Nanobody designs against a cell wall hydrolase from Glaesserella parasuis

The target hydrolase: MQNISFTEQILYHAKRSEPHESCGFVVSKGGELRYFPCENVAVDPINHFEISPDDWIRAESVGEIVAVVHSHPDSENEKGLPYLSTADRECQVRLNLPFWLACSGKLQKFRPI

The starting binder, a nanobody (VHH): QLQLVESGGGLVQPGGSLRLSCEASGSISSIDYTAWYRQAPGKQRELVAWILGKGMTYNADSVKGRFTISRDNAKNTVYLQMNSLRPEDTAIYYCAAVIHRRGIREEHWGKGTPVTVSS

Here is the predicted structure of the unmutated complex.
């Protein structure tokens, strides 16, 4: 098993997923934060992310879901946008969970509104 | 033997509404989530919405703002309220439930209920 921080796991997953958006969860178990990587099952995974209900159930079995994570990948000619889109914010309101965004090697946290 | 029976489909004009029902019976313990899928002629089956046993819901982008999934635990029924229907919503709608029995994932599917949106 790789012995890297959960933040490094998030950024690695984002990079490996390019040009697709990566997605997953931050879960808490016993006071420790862990990354639960998920498959992006969106029809258009370059521009959107979607997490299956199977992955929701699996993540809940590991611990308490405390955030949803996704990435905005860089393209050949431009960097990913370091903000939640309108669609992302609408998703966040519905889920009522913090969103963490991996973009250009950095991780940002957005509270639900 | 978990069994799922869909109902509520039919013929409706564009802009109309339908409420689909998915009634579960039999071995209903441990349903982890219920989902609605649809399949139009010549197309792949696509996810429409799901609801977890704890009540969290999801709607696919193509139906957000128009469809709402909900559950009535007393009736063991999951609903799909479909508003502002469009011709592209025409499909056979399938209910599926996922359970884990002894750690084994099982998918159970209804036979589907047809929905036609046409002037």
């Amino acid at each position: 098993m790789q012995n890297i921080s959960f933040t490094e796991q998030i950024l690695y997953h984002a990079k490996r997923s390019e040009p697709h958006e990566s997605c997953g969860f931050v879960v808490s178990k016993g006071g420790e934060l862990r990354y639960f990587p998920c498959e992006n099952v969106a029809v258009d995974p370059i521009n959107h992310f979607e997490i299956s209900p199977d992955d929701w159930i699996r993540a809940e079995s590991v611990g308490e879901i405390v955030a949803v994570v996704h990435s905005h990948p860089d393209s050949e000619n431009e960097k990913g946008l370091p903000y939640l889109s309108t669609a992302d914010r609408e998703c966040q309101v519905r889920l009522n969970l913090p969103f963490w965004l991996a973009c250009s090697g950095k991780l940002q946290k957005f509270r639900p509104i | 033997q978990l069994q799922l029976v869909e109902s509520g489909g039919g013929l409706v004009q564009p802009g109309g509404s339908l409420r689909l029902s998915c009634e579960a019976s039999g071995s209903i313990s441990s349903i982890d989530y219920t989902a609605w899928y649809r399949q139009a002629p010549g197309k792949q089956r696509e996810l429409v919405a799901w609801i977890l046993g704890k009540g969290m819901t999801y709607n696919a982008d193509s139906v957000k703002g128009r469809f709402t999934i909900s559950r009535d635990n007393a009736k063991n029924t999951v609903y799909l309220q479909m508003n502002s229907l469009r011709p592209e919503d025409t499909a056979i709608y399938y209910c599926a439930a996922v359970i884990h029995r002894r750690g084994i994932r099982e998918e159970h599917w209804g036979k589907g209920t047809p929905v036609t949106v046409s002037s």

The site is mostly helical. Target P53, W56, I57 and L95 offer nonpolar surface among the charged D54, R58, E60 and R94, with E50 and I51 in a loop. Numbering runs sequentially along each chain and follows no antibody scheme. Every structure here is computed and every binding verdict predicted from it, with nothing measured. Each design is made from the incumbent, the best so far, which is initially the starting binder.

How does binding shift, if at all, with Y33F+R105E? It is predicted to shift downward, and no reliable pose emerges. In the incumbent, binder Y33 in CDR1 lies against target P53 and D54 and hydrogen-bonds to D54, while binder R105 in CDR3 forms a salt bridge with the same aspartate. Phenylalanine lacks the hydroxyl and glutamate reverses the charge, so either could be responsible.

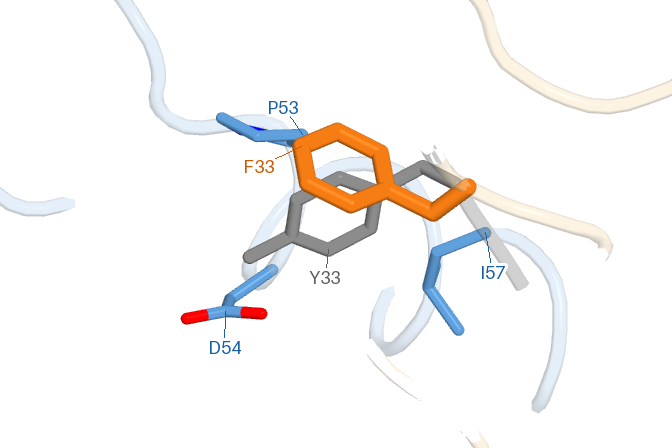
Y33F is laid onto the incumbent's pose, with the old side chain gray, the new one orange, and target P53, D54 and I57 blue. Each close-up shows one of several predicted models, with close polar atoms joined by dashes; the text follows the consensus of the predictions, so the two can differ.

If Y33N+R105Y were the only difference from the incumbent, would binding stay the same? No, it is expected to decrease. The binder cannot be placed with confidence, perhaps because asparagine offers no ring to cover target P53 and tyrosine no positive charge to pair with target D54.

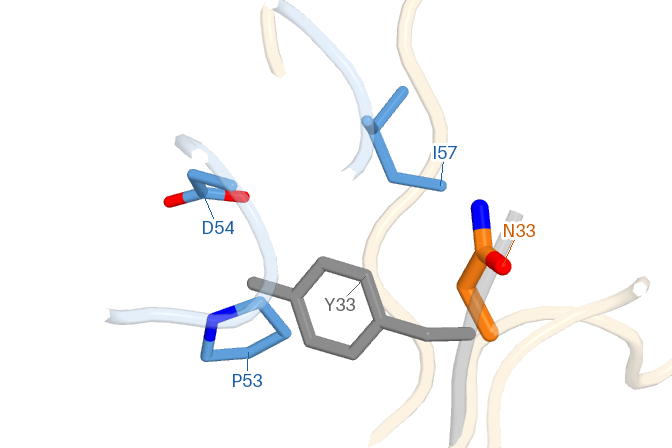
Y33N is overlaid on the incumbent's pose beside target P53, D54 and I57.

What is the call on D32T: keep, cut, or indifferent? Cut; predicted binding worsens. Binder D32 in CDR1 rests against target I57, and the threonine design has no dependable pose. Threonine would seem a reasonable neighbor for isoleucine, so this contact does not explain the loss.

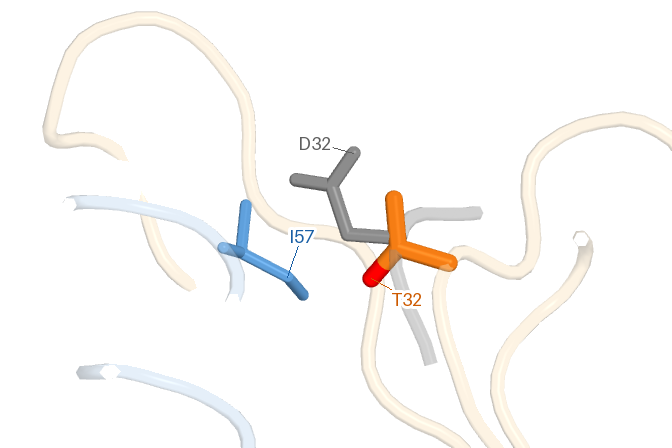
D32T is shown with target I57.

Does Y33A+R105H help, hurt, or make no difference? It hurts predicted binding and leaves the pose uncertain. Alanine removes the ring and hydroxyl that meet target P53 and D54, while histidine, shorter than arginine and mostly uncharged, is unlikely to preserve the salt bridge. The two effects cannot be separated.

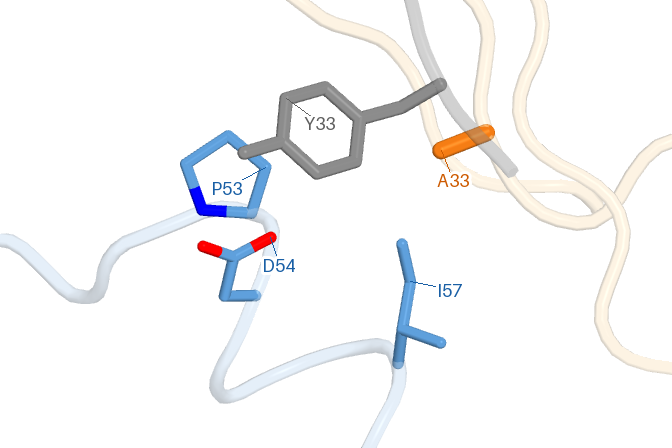
Y33A is shown with target P53, D54 and I57.

Will the target be bound less tightly after M56I? No, far more tightly by prediction, and this design becomes the incumbent. Binder M56 in CDR2 touches target W56 and L95, whereas isoleucine touches only the tryptophan. Binder framework K64 also ceases to sit near the like-charged target R94. A compact side chain branched at the beta carbon may seat the loop better, and reduced repulsion may contribute.

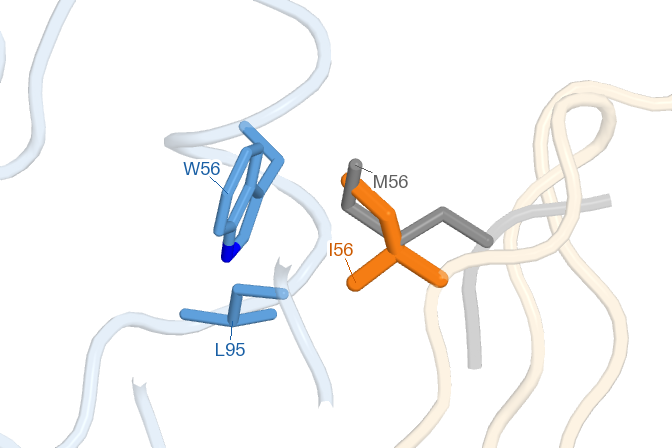
M56I is shown with target W56 and L95.

Which way, if any, does R105K move binding? Predicted binding hardly moves, so the incumbent stays. Lysine keeps both arginine's packing and its salt bridge with target D54, suggesting that either positive side chain serves. Binder H100 gains a hydrogen bond to that aspartate, with no evident benefit.

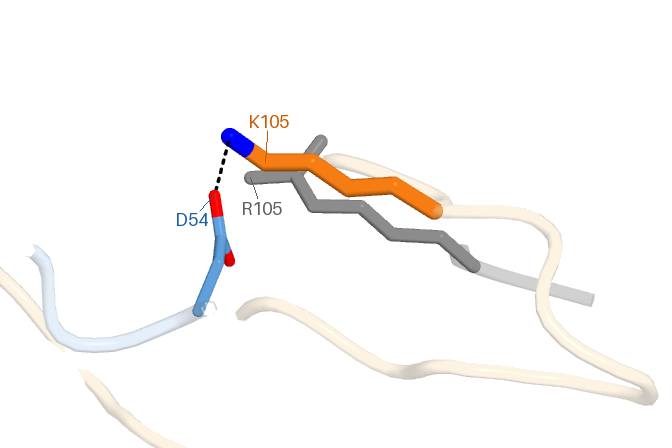
R105K appears beside target D54.

With L52M as the only change, would binding remain the same? No, it is predicted to fall sharply. Binder L52 in CDR2 nestles against target P53 and W56, and methionine yields no trustworthy pose. Both side chains are nonpolar, so leucine's branched shape probably matters.

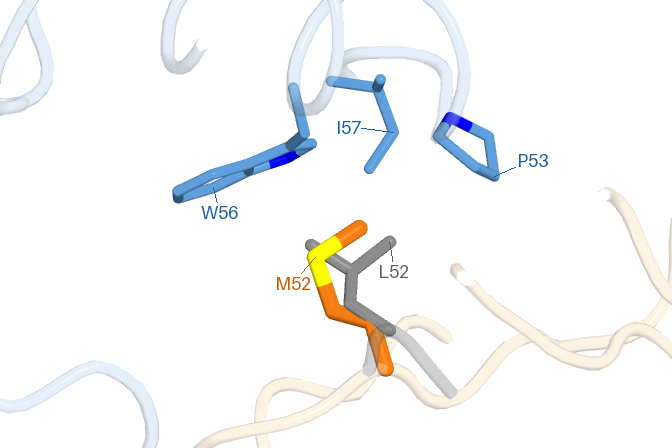
L52M appears beside target P53, W56 and I57.

Is L52F one to keep, cut, or shrug at? Cut; modelled binding is far worse, and the binder's placement is unresolved. A broad, rigid ring may not fit where leucine meets target P53 and W56, even with a tryptophan available as an aromatic partner.

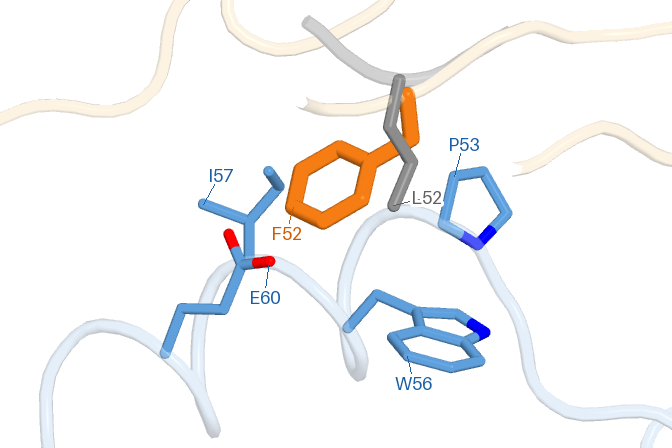
L52F is laid onto the incumbent's pose near target P53, W56, I57 and E60.

How does L52M+V98D rate: helpful, harmful, or neutral? Very harmful in the prediction, with no convincing pose. Binder V98 in CDR3 only grazes target D54, and an aspartate there might repel it. However, L52M alone already brings a large loss, so the cost of V98D is unknown.

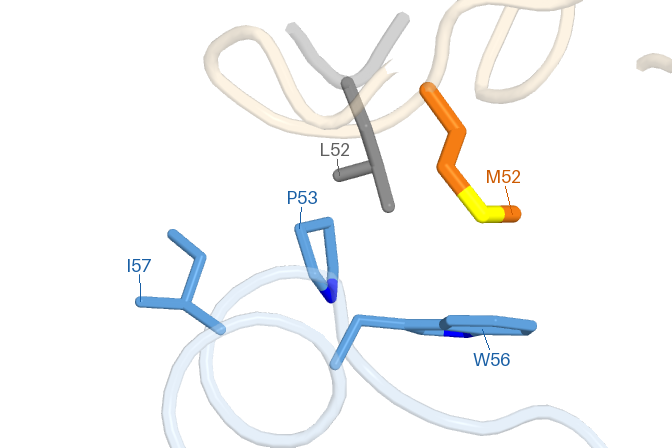
L52M is shown with target P53, W56 and I57.

Does Y58H loosen the hold on the target? No, the computed hold is about equal, and the incumbent keeps its tyrosine. Binder Y58 in CDR2 leans on target E50 and hydrogen-bonds to it, and histidine does both as well. Either polar ring appears to suit this glutamate.

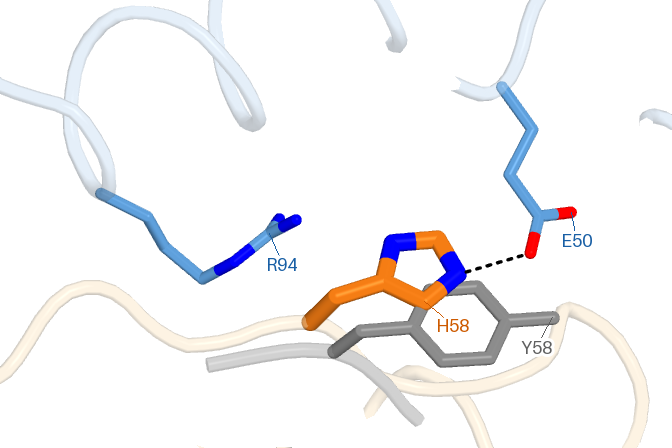
Y58H is drawn with target E50 and R94.

What shift in binding, if any, follows I28T+I56L? A downward one is predicted. Binder position 28 in CDR1 makes no lasting target contact before or after. Leucine at binder position 56 touches target W56 and L95, as methionine does. Binder K64 again approaches target R94, and binder T57 loses its backbone hydrogen bond to that arginine. The resemblance to methionine points toward I56L, although I28T cannot be excluded.

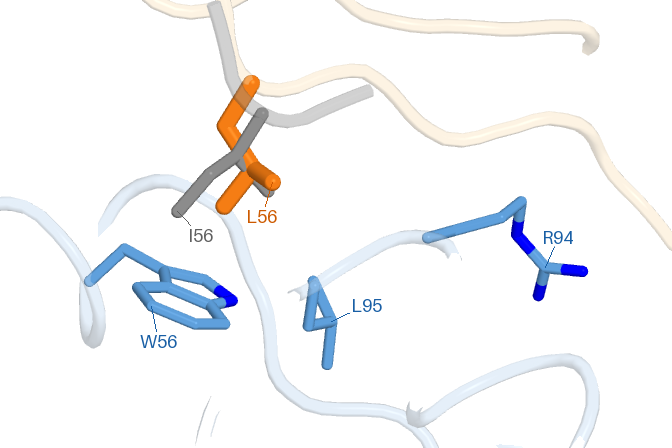
I56L is drawn with target W56, R94 and L95.

If a design differed from the incumbent only by Y33Q+T57D, would binding be unchanged? No, it is expected to drop greatly, with no reliable pose. Glutamine can form hydrogen bonds but lacks the ring that covers target P53 and D54. Binder T57 in CDR2 engages target R94 through its backbone, so an acidic side chain there need not gain a salt bridge. Either mutation could carry the loss.

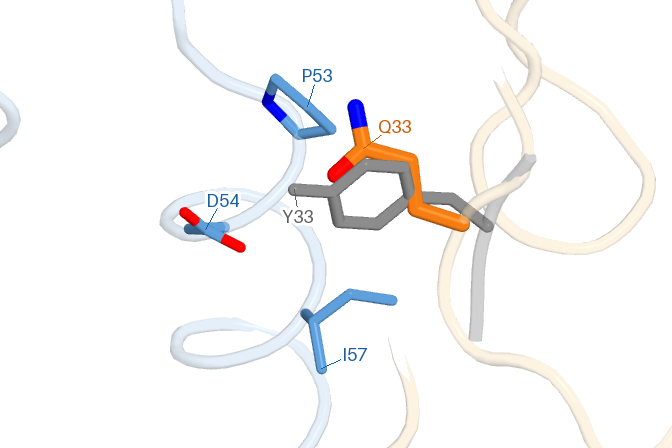
Y33Q is overlaid on the incumbent's pose near target P53, D54 and I57.

Keep, cut, or indifferent for Y33H+H100D? Cut; predicted binding worsens greatly and the pose is in doubt. Histidine may be too short to reproduce binder Y33's hydrogen bond to target D54. Binder H100 in CDR3 brushes target D54 and I57, so aspartate there could also bring two negative charges together.

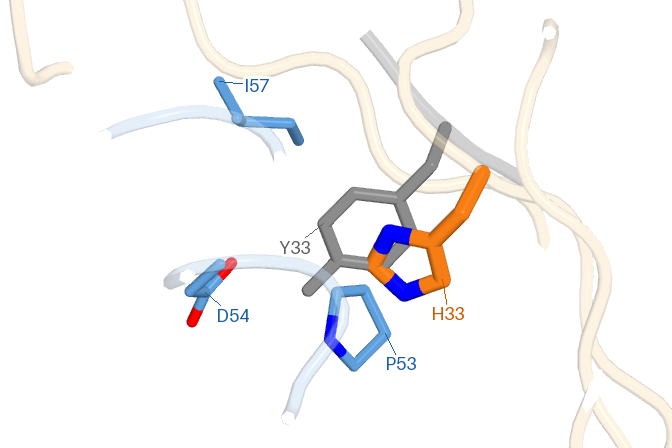
Y33H is drawn with target P53, D54 and I57.

Is I56W a help, a hindrance, or neutral? A hindrance to modelled binding. The binder's new tryptophan retains the contact with target W56 and also reaches target I65 and L97. Touching more residues does not ensure a better fit, and the bulk may disturb the seating that isoleucine allows.

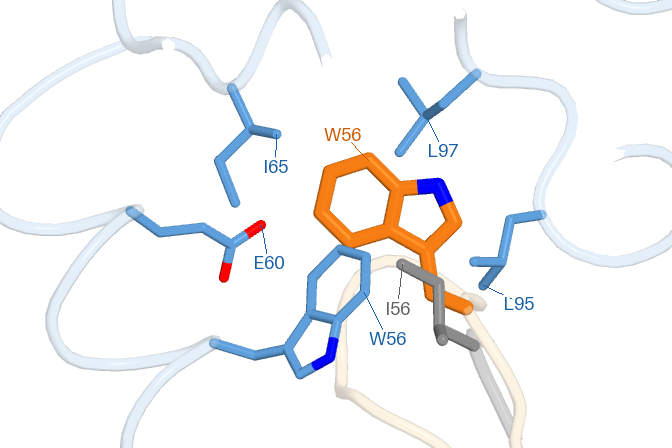
Binder mutation I56W appears among target W56, E60, I65, L95 and L97.

Will the target be held less tightly after R105K+E106T? No, it is predicted to be held more tightly, and both mutations enter the incumbent. Binder K105 keeps the packing and salt bridge with target D54, while binder H100 now hydrogen-bonds to that aspartate and presses against it and target I57. Because R105K alone is neutral, E106T appears to make the difference, at least alongside lysine. Binder position 106 has no steady contact with the target in either form, so it may act by adjusting the shape of CDR3.

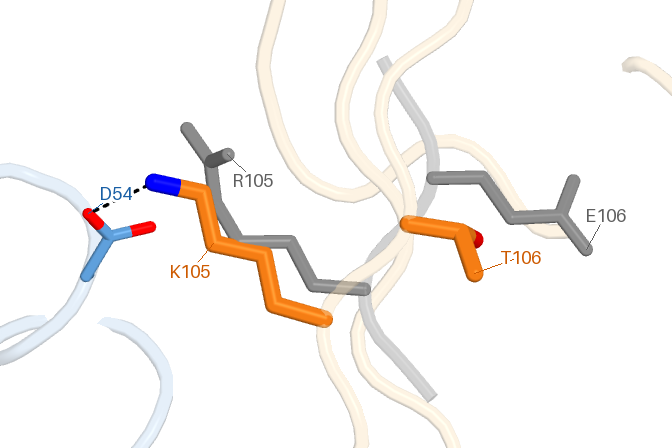
R105K+E106T is shown with target D54.

How, if at all, does binding respond to W50I? The prediction shifts steeply downward, and no secure pose remains. Binder W50 in CDR2 lies against target P53 and W56. Isoleucine is also nonpolar, but probably too small to replace that broad aromatic face.

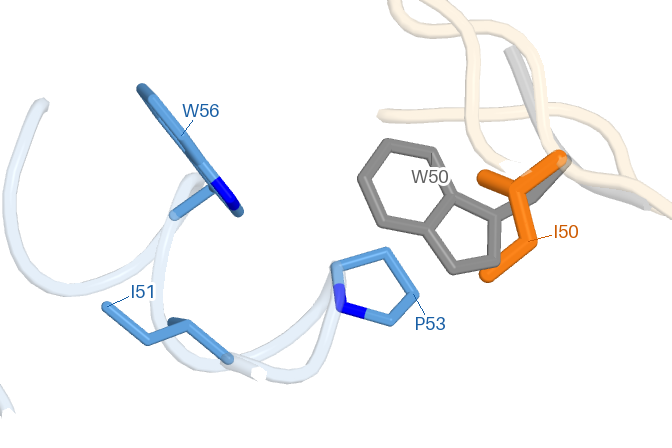
W50I is laid onto the incumbent's pose beside target I51, P53 and W56.

Were G53R the only difference, would binding stay level? No, it is expected to increase, making this design the incumbent. Neither glycine nor arginine at this binder CDR2 position touches the target consistently, so the contacts do not explain the gain. An altered loop shape or longer-range attraction to the site's acidic residues is possible.

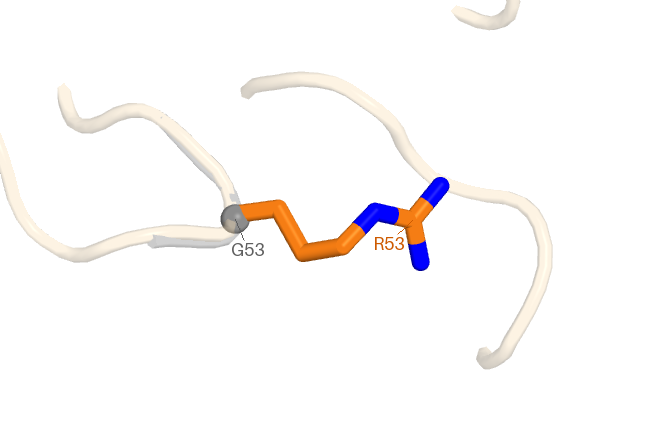
G53R is shown with no target residue close enough to draw.

What is the verdict on L52V: keep, cut, or indifferent? Cut; computed binding is far worse. Valine loses leucine's contacts with target P53 and W56 and meets target I57 instead. Binder I56 now touches target L95, and binder T57 loses its backbone hydrogen bond to target R94. The shorter side chain seems to let CDR2 settle in a poorer position.

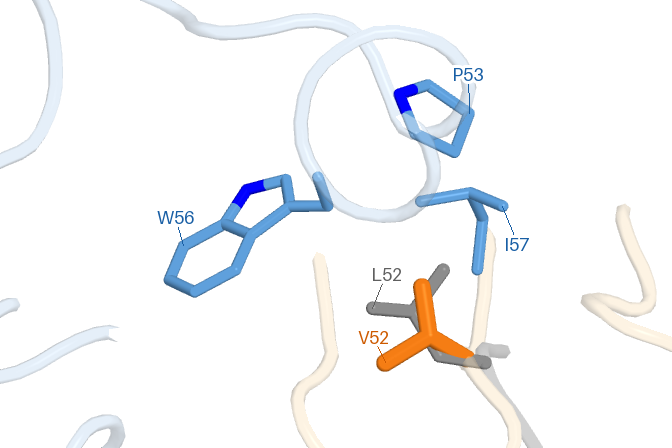
L52V appears beside target P53, W56 and I57.

Does L52F+V98Y help, hurt, or leave things level? It hurts predicted binding badly, leaving no credible pose. L52F alone has a similar effect, presumably by crowding target P53 and W56. Tyrosine at binder position 98, where valine just reaches target D54, does not rescue it.

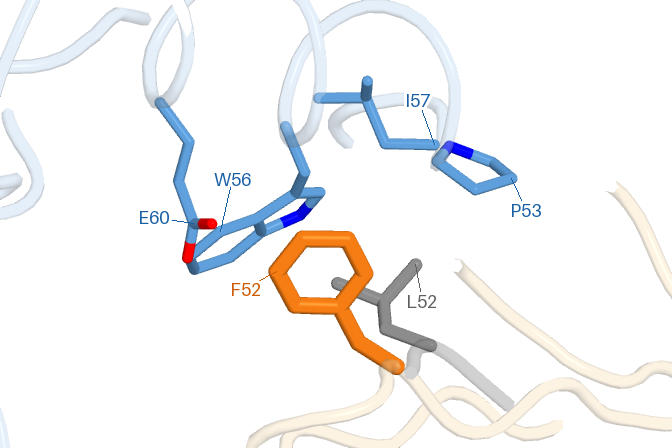
L52F is drawn with target P53, W56, I57 and E60.

The best design overall carries G53R+M56I+R105K+E106T. It is predicted to bind far better than the start, and its interface is modelled with confidence.

Its sequence: QLQLVESGGGLVQPGGSLRLSCEASGSISSIDYTAWYRQAPGKQRELVAWILRKGITYNADSVKGRFTISRDNAKNTVYLQMNSLRPEDTAIYYCAAVIHRRGIKTEHWGKGTPVTVSS

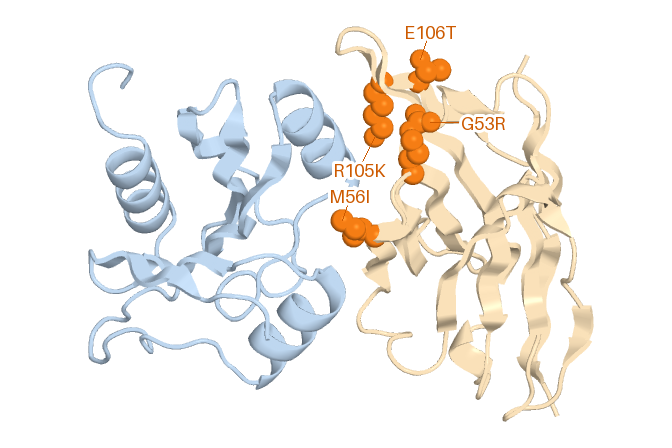
The whole final complex shows the target in pale blue and the binder in pale orange, with side chains that differ from the start as orange spheres.

The predictions favor a closely fitted nonpolar surface over target P53 and W56: a broad aromatic at binder W50, leucine at 52 and compact, beta-branched isoleucine at 56. Around target D54, they favor the ring and hydroxyl of binder Y33, a hydrogen bond from H100 and a positive side chain at 105, although positions 33 and 100 are mutated only in combinations. At the edges, binder D32 meets target I57, binder K54 meets target E60, the backbone of binder T57 bonds to target R94, and tyrosine or histidine at binder position 58 suits target E50. Binder R53, and T106 alongside K105, are favored without steady contacts of their own.

The predictions discourage resizing or reshaping binder L52, shrinking W50, placing methionine or tryptophan at 56, and exchanging D32 for threonine. They also suggest, less directly, preserving the partners of target D54, keeping acidic side chains away from it, and keeping positive ones away from target R94.